Q: The target is ribosomal RNA large subunit methyltransferase H from Clostridia: MQVNLITIGSLKADYIQRGSDEFSKRLSRYTDLEIIEIKAEKLRSNLSDAEKDKIKKQEAERILKKMSNTAYSIALDYQGKHMTSKGLAKSINNLQLQGYSELDFIIGGTLGLHSQVKDAADHVLSLSNMTFTHEMARLILLEQIYRAFKILNGEEYHR

The starting design is an 87-residue minibinder: SEEERLKETQAKLKEFRALHRQFKWQIRKLKKAVEDDPESEEARERFRFYRGYYKMMLEAFKKEMPPEYEDVQEFLKELEEFLAEVQ

Structure prediction before any mutation:
């Protein structure tokens, strides 16, 4: 199964980049992972709600162009549904049985995802009750994906 | 200028405070998960993983932040105290 991580912006902190690289390396044992970084809009101080919405819409349009029509898509949002590592592994297995060969994970920029992306996605996932920075969300997501594939391939973490 | 340096320091401090709060919450959650189920390899690996990243964030803070500011000194103490708590 192909896994695509569609994300707004790049990693700036070296320690987060090193963690992302480590999970990408570990994941290569189980799946093909592609990280698709979309350039973030420049944020100015004192943005109005209307300006924030316009930026989110611009980012959403770029995200939608990168989403595959044949992939199952999962958007990250803190108000989404929580899922355990075992739950994610079971979901991936069921998607494979349904004939999906691609899985898209989507992370928004600093302002979050526009509703257009969440409405287009097949599922909206929450990593935590806390709002993470987009860099931290990316690291946590990669760890969760790795754990799900490890479980799926019969290499378990115990609870 | 000194005023520009202060503004840059305060902006970086705000970012590090946000990261600290997020790591602190996650690491405490994982520490509790290990205590509740000591046989959970999953919880132990996640705990060590996030603690390792917290250490790396602390080293980045020490390297990037000017040590002469009281706010920086106070926050460094807070970071070191938390790391000691979860060692």

How does it sit on the target?

A: It uses two helices. On the first, binder Gln22, Phe23 and Trp25 cover the target's Ser128 to Thr133 loop and nearby Met136. On the second, binder Glu42 and Arg46 pair with target Arg147 and Glu143, respectively. Binder Phe49 and Tyr50 meet a hydrophobic patch, while binder Tyr53, Met56, Met57 and Ala60 gather around target Tyr15. These structures and all the binding effects, however plausible, are computed rather than measured.

Q: What does Y50T do to the strength of the complex?

A: It is predicted to weaken it, so the starting design remains the parent sequence, the best so far. Binder Tyr50 lies against target Met136 and Ile140 and hydrogen-bonds to Glu143. Threonine is probably too short to do the same, though this candidate cannot be placed reliably.

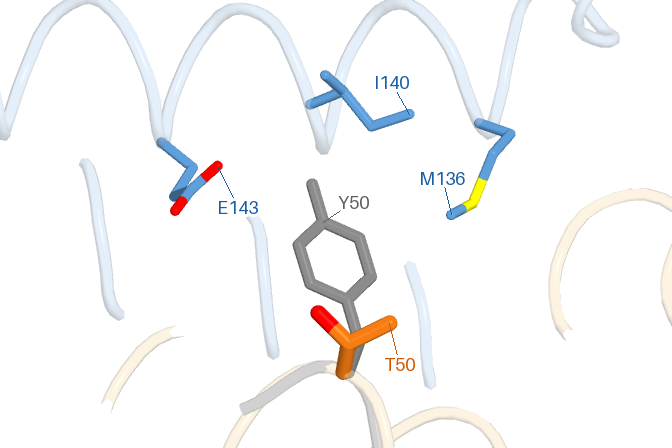
Y50T is overlaid on the parent's pose near target Met136, Ile140 and Glu143, with the old side chain gray, the new one orange and target residues blue. In every panel, a dashed line is a polar contact in that particular model; the text goes by what most predictions agree on, which may be fewer bonds.

Q: Should Q26L go into the affinity-maturation round?

A: Yes; it greatly boosts predicted binding and joins the parent sequence. Binder Gln26 only grazes target Phe132, whereas leucine rests on target Ile140, and binder Trp25 now reaches Phe132. A nonpolar side chain likely suits this greasy surface better than an amide.

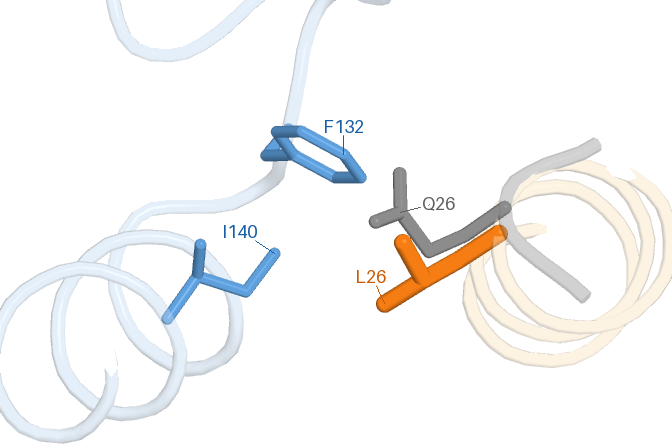
Q26L is shown with target Phe132 and Ile140.

Q: True or false: the F49R candidate binds less tightly than the parent sequence.

A: True, as modelled, so Phe49 stays. Arginine still touches target Phe23, but brings a positive charge near target Arg26, and binder Glu45 loses its salt bridges to target Arg147 and Lys150. Repulsion may compound the loss of the aromatic ring.

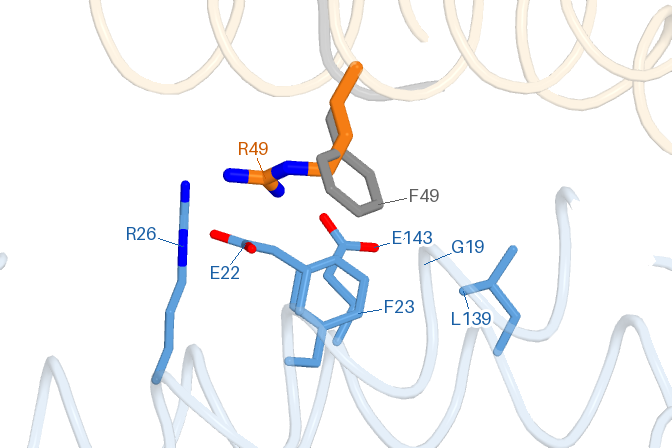
F49R is shown with target Phe23, Arg26 and Leu139.

Q: If Q22Y were made, would binding suffer?

A: Yes, predicted binding would suffer badly, and the edit is dropped. Binder Gln22 fits among target Met130, Phe132, Thr133 and Met136, hydrogen-bonding to Thr133. Tyrosine gives up that bonding and reaches target Ile140. The binder shifts, and its Leu26 leaves Ile140, suggesting that the ring is too bulky here.

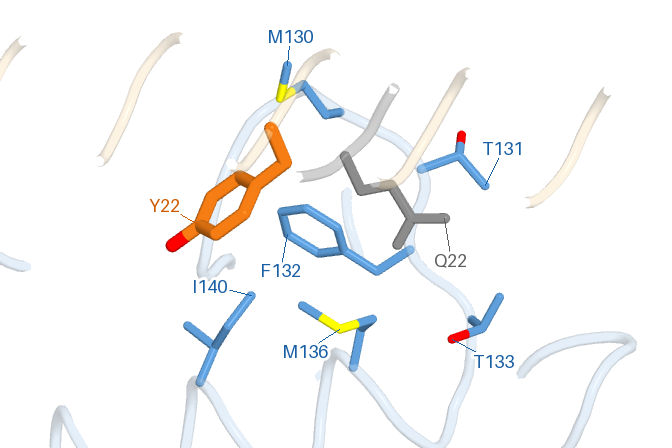
Q22Y is shown with target Met130, Phe132, Thr133 and Ile140.

Q: For binding, is S40D an upgrade or a downgrade?

A: Neither; it is a predicted sideways move and is not kept. This binder loop position has no lasting contact with the target as either serine or aspartate.

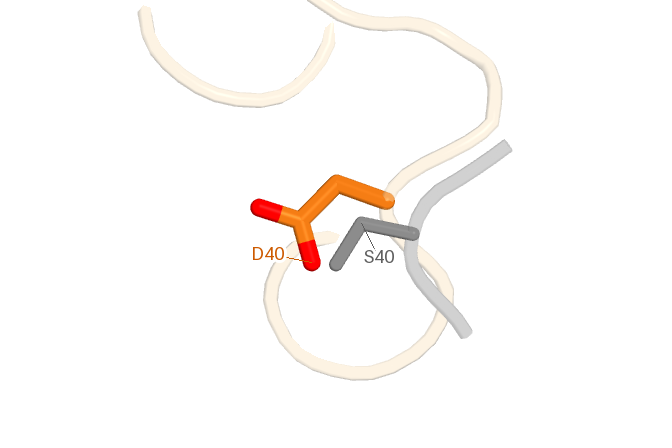
S40D is shown with no target residue close enough to draw.

Q: What does R46D do to the strength of the complex?

A: It sharply weakens the modelled complex, so Arg46 stays. That binder arginine lies along target Glu143 and Arg147, forming a salt bridge with Glu143. Aspartate pairs with Arg147 instead, but loses the packing and puts a negative charge beside Glu143, apparently a poor trade.

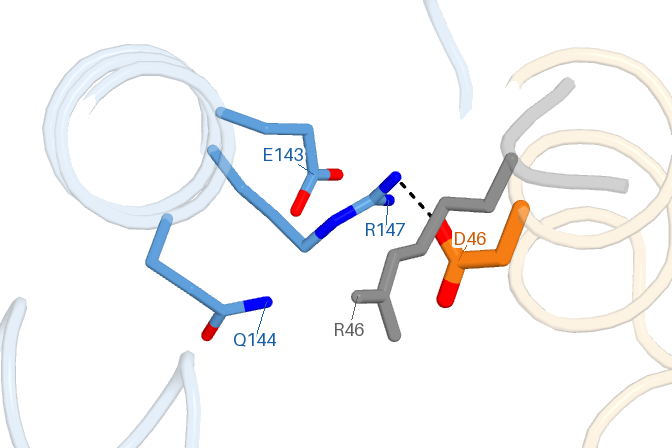
R46D is shown with target Glu143, Gln144 and Arg147.

Q: Should W25M and F49A go into affinity maturation together?

A: No; they are expected to undermine binding severely. Binder Trp25 spans target Ser128, Met130 and Phe132, while methionine retains only Met130. Alanine at binder position 49 loses hold of target Phe23. Both edits remove broad aromatic surfaces, and this candidate cannot separate their costs.

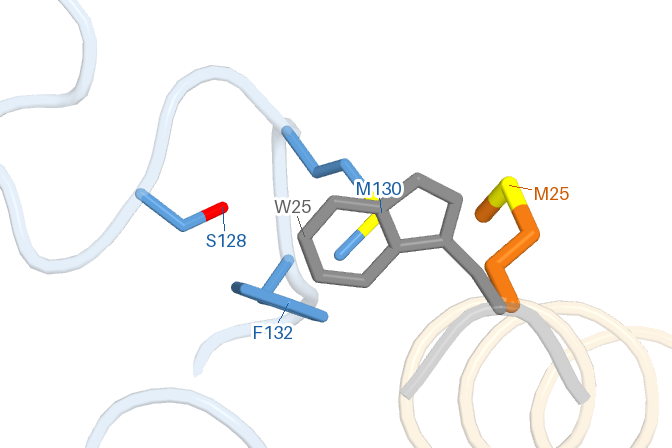
W25M is shown with target Ser128, Met130 and Phe132.

Q: True or false: Q22S with Y50M binds less tightly than the parent sequence.

A: True, far less tightly by prediction, so neither is kept. Binder Ser22 touches only target Phe132, with no hydrogen bonding to Thr133. Binder Met50 still meets target Glu143, but lacks tyrosine's hydrogen bond to it and no longer covers Leu139 and Ile140. Either edit, or both, could be responsible.

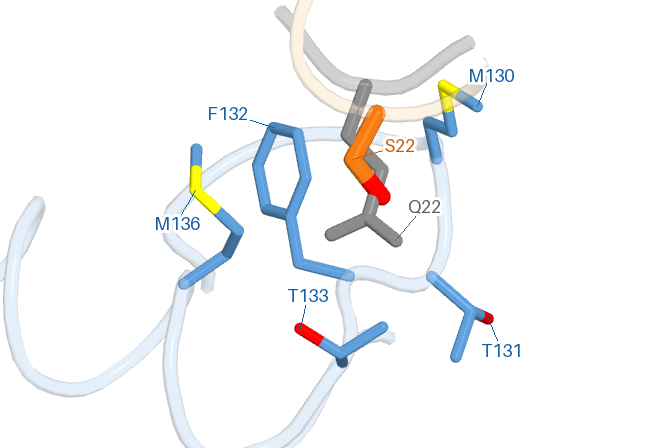
Q22S is shown with target Met130, Phe132, Thr133 and Met136.

Q: Would binding suffer with Q22H?

A: Yes, computed binding would suffer, so the parent sequence stands. Histidine keeps glutamine's neighbours, but exchanges hydrogen bonding with target Thr133 for a bond to the backbone of Thr131. A rigid ring may fit less comfortably against this loop.

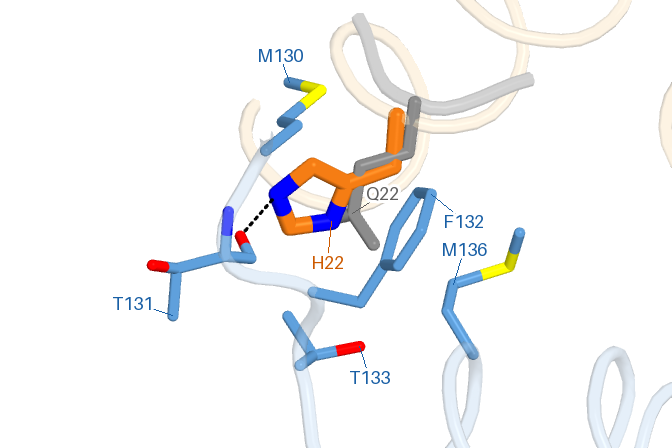
Q22H is shown with target Thr131, Phe132 and Thr133.

Q: Is Y53V an upgrade or a downgrade?

A: A predicted upgrade, and it enters the parent sequence. Binder Tyr53 sits against target Gly19, whereas valine leans on target Tyr15. Binder Phe49 now also reaches target Gly19 and Leu139, so the smaller side chain may let its neighbour settle onto the target.

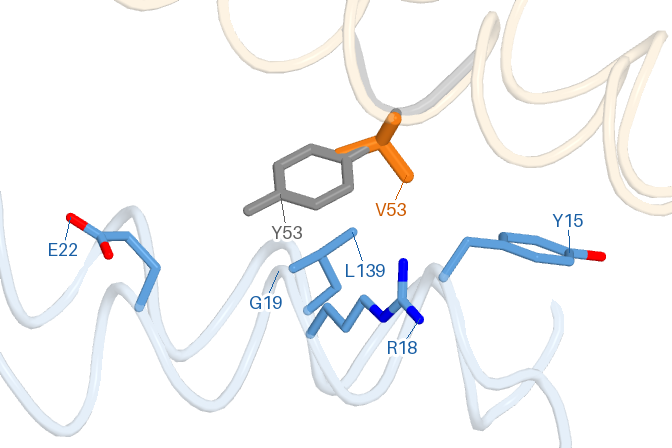
Y53V is shown with target Tyr15, Gly19 and Leu139.

Q: What do F16H and V53I together do to the complex?

A: They weaken it in the prediction and are left out. Binder Phe16 brushes target Tyr15, and histidine loses that touch, while Ile53 meets Tyr15 as valine does. Binder Leu19 also comes away from target Tyr15 and Met136. Added polarity at 16 or added bulk at 53 could be disturbing this cluster.

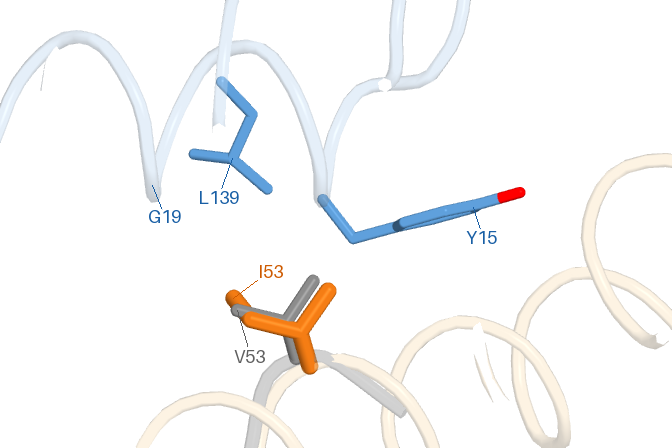
V53I is shown with target Tyr15, Gly19 and Leu139.

Q: Should the binder's F23Y go into the maturation round?

A: No; it strongly undermines predicted binding. Binder Phe23 rests on target Met136. Tyrosine keeps that contact and adds target Tyr15, but binder Leu19 loses both residues and binder Gln22 loses Met136. The hydroxyl seems to crowd a mostly nonpolar site.

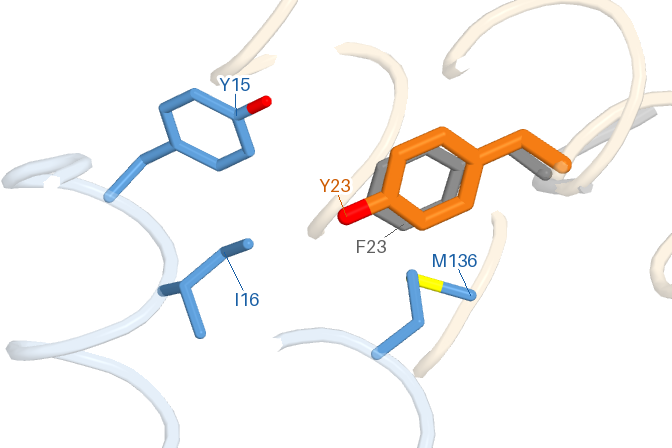
F23Y is shown with target Tyr15, Ile16 and Met136.

Q: True or false: W25M alone binds less tightly than the parent sequence.

A: True, it is predicted to bind less tightly, so Trp25 stays. Methionine again holds target Met130 but lets go of Ser128 and Phe132. A slim, flexible chain probably cannot cover the loop as tryptophan's broad ring system does.

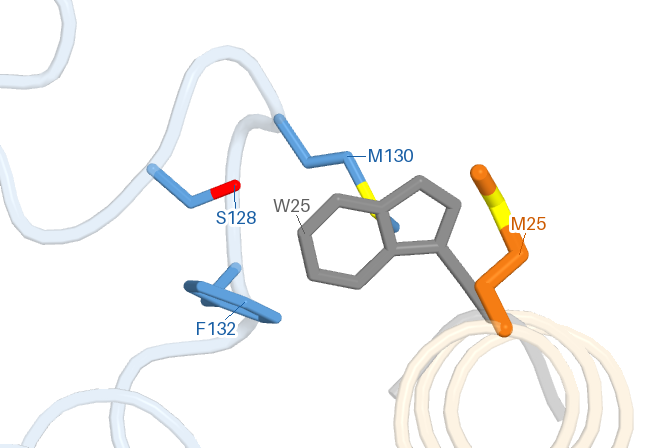
W25M is shown beside target Ser128, Met130 and Phe132.

Q: If F49V were made, would binding suffer?

A: Yes, modelled binding would suffer, and the edit is set aside. Binder Phe49 bridges target Gly19, Phe23 and Leu139, while valine reaches only Phe23. Hydrophobic character alone appears insufficient without the ring's reach.

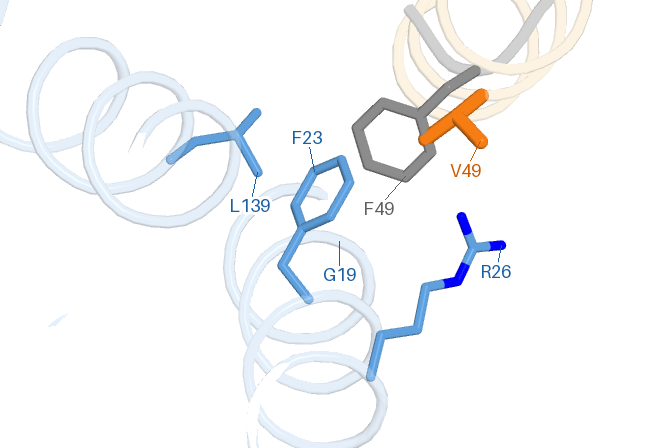
F49V is shown with target Gly19, Phe23 and Leu139.

Q: Is R46K with A60E an upgrade or a downgrade?

A: A large predicted downgrade, so neither is carried forward. Binder Lys46 preserves arginine's contacts, including the salt bridge to target Glu143, and binder Glu60 touches target Tyr15 as alanine does. The contacts do not explain the drop, and neither edit can be singled out.

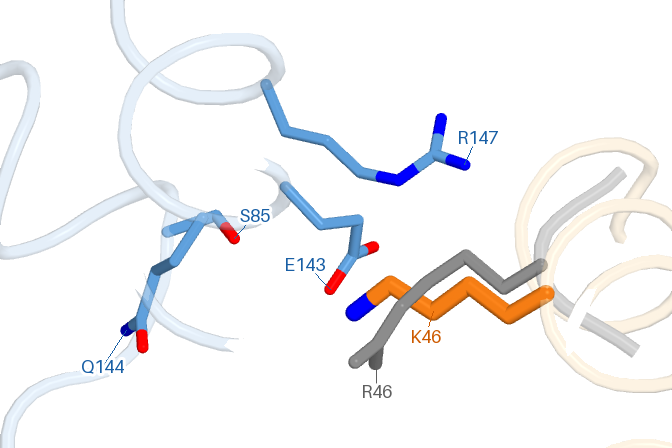
R46K is shown with target Glu143, Gln144 and Arg147.

Q: What does E42T do to the strength of the complex?

A: Nothing notable is predicted, so Glu42 stays. That binder glutamate lies against target Arg147, whereas threonine touches target Tyr157 and hydrogen-bonds to its backbone. The exchange seems roughly even.

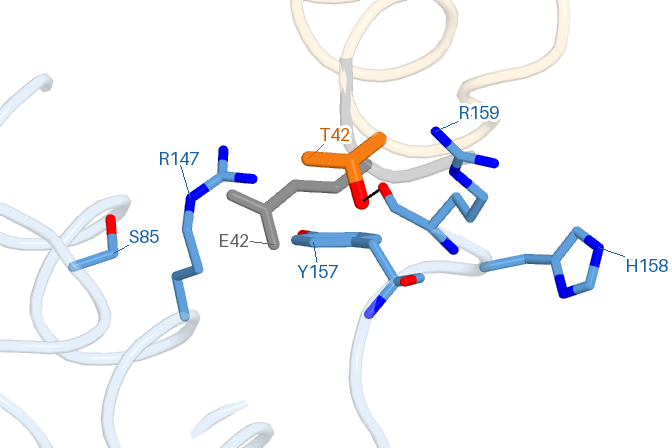
E42T is shown with target Arg147 and Tyr157.

Q: Should Q22G and M56G go into the maturation round together?

A: Yes; they are predicted to boost binding, and both join the parent sequence. Binder Gly22 gives up hydrogen bonding to target Thr133 and only skims Met130, Phe132 and Met136. Binder Gly56 hardly reaches target Tyr15, where methionine rests. Meanwhile, binder Leu19 trades Tyr15 for Thr133, and binder Val53 gains target Leu139. Removing side chains may let neighbours fit better, despite glycine's usual cost to a helix, but neither edit can take the credit alone.

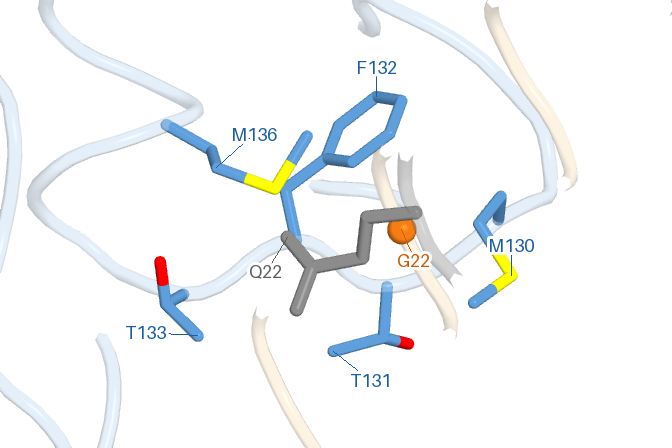
Q22G is shown with target Met130, Phe132, Thr133 and Met136.

Q: Which candidate is best overall?

A: The one carrying Q22G, Q26L, Y53V and M56G, which has a confidently modelled interface and is predicted to bind far better than the start.

Its sequence is: SEEERLKETQAKLKEFRALHRGFKWLIRKLKKAVEDDPESEEARERFRFYRGVYKGMLEAFKKEMPPEYEDVQEFLKELEEFLAEVQ

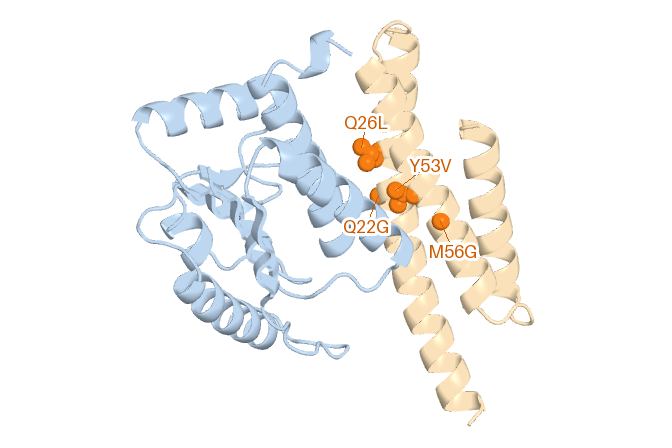
The whole complex is shown with the target pale blue, the binder pale orange and the side chains that differ from the start as orange spheres.

Q: What does this target want from a binder?

A: The predictions favor a hydrophobic face with side chains sized to each site. On the binder's first helix, that means Phe23 against target Met136, a broad Trp25 across the target loop and a nonpolar Leu26 on target Ile140. On the second, it means Phe49 spanning target Gly19, Phe23 and Leu139, with a compact Val53 beside it. Binder Tyr50 covers target Leu139 and Ile140 and offers a hydrogen bond to Glu143, which also pairs with the binder's positive Arg46.

They disfavor rings at binder position 22, a hydroxyl at 23, a negative charge at 46, and giving up the aromatics at 25, 49 or 50. Positions 40 and 42 tolerate the edits tried, and the glycines at 22 and 56 are supported only as a pair.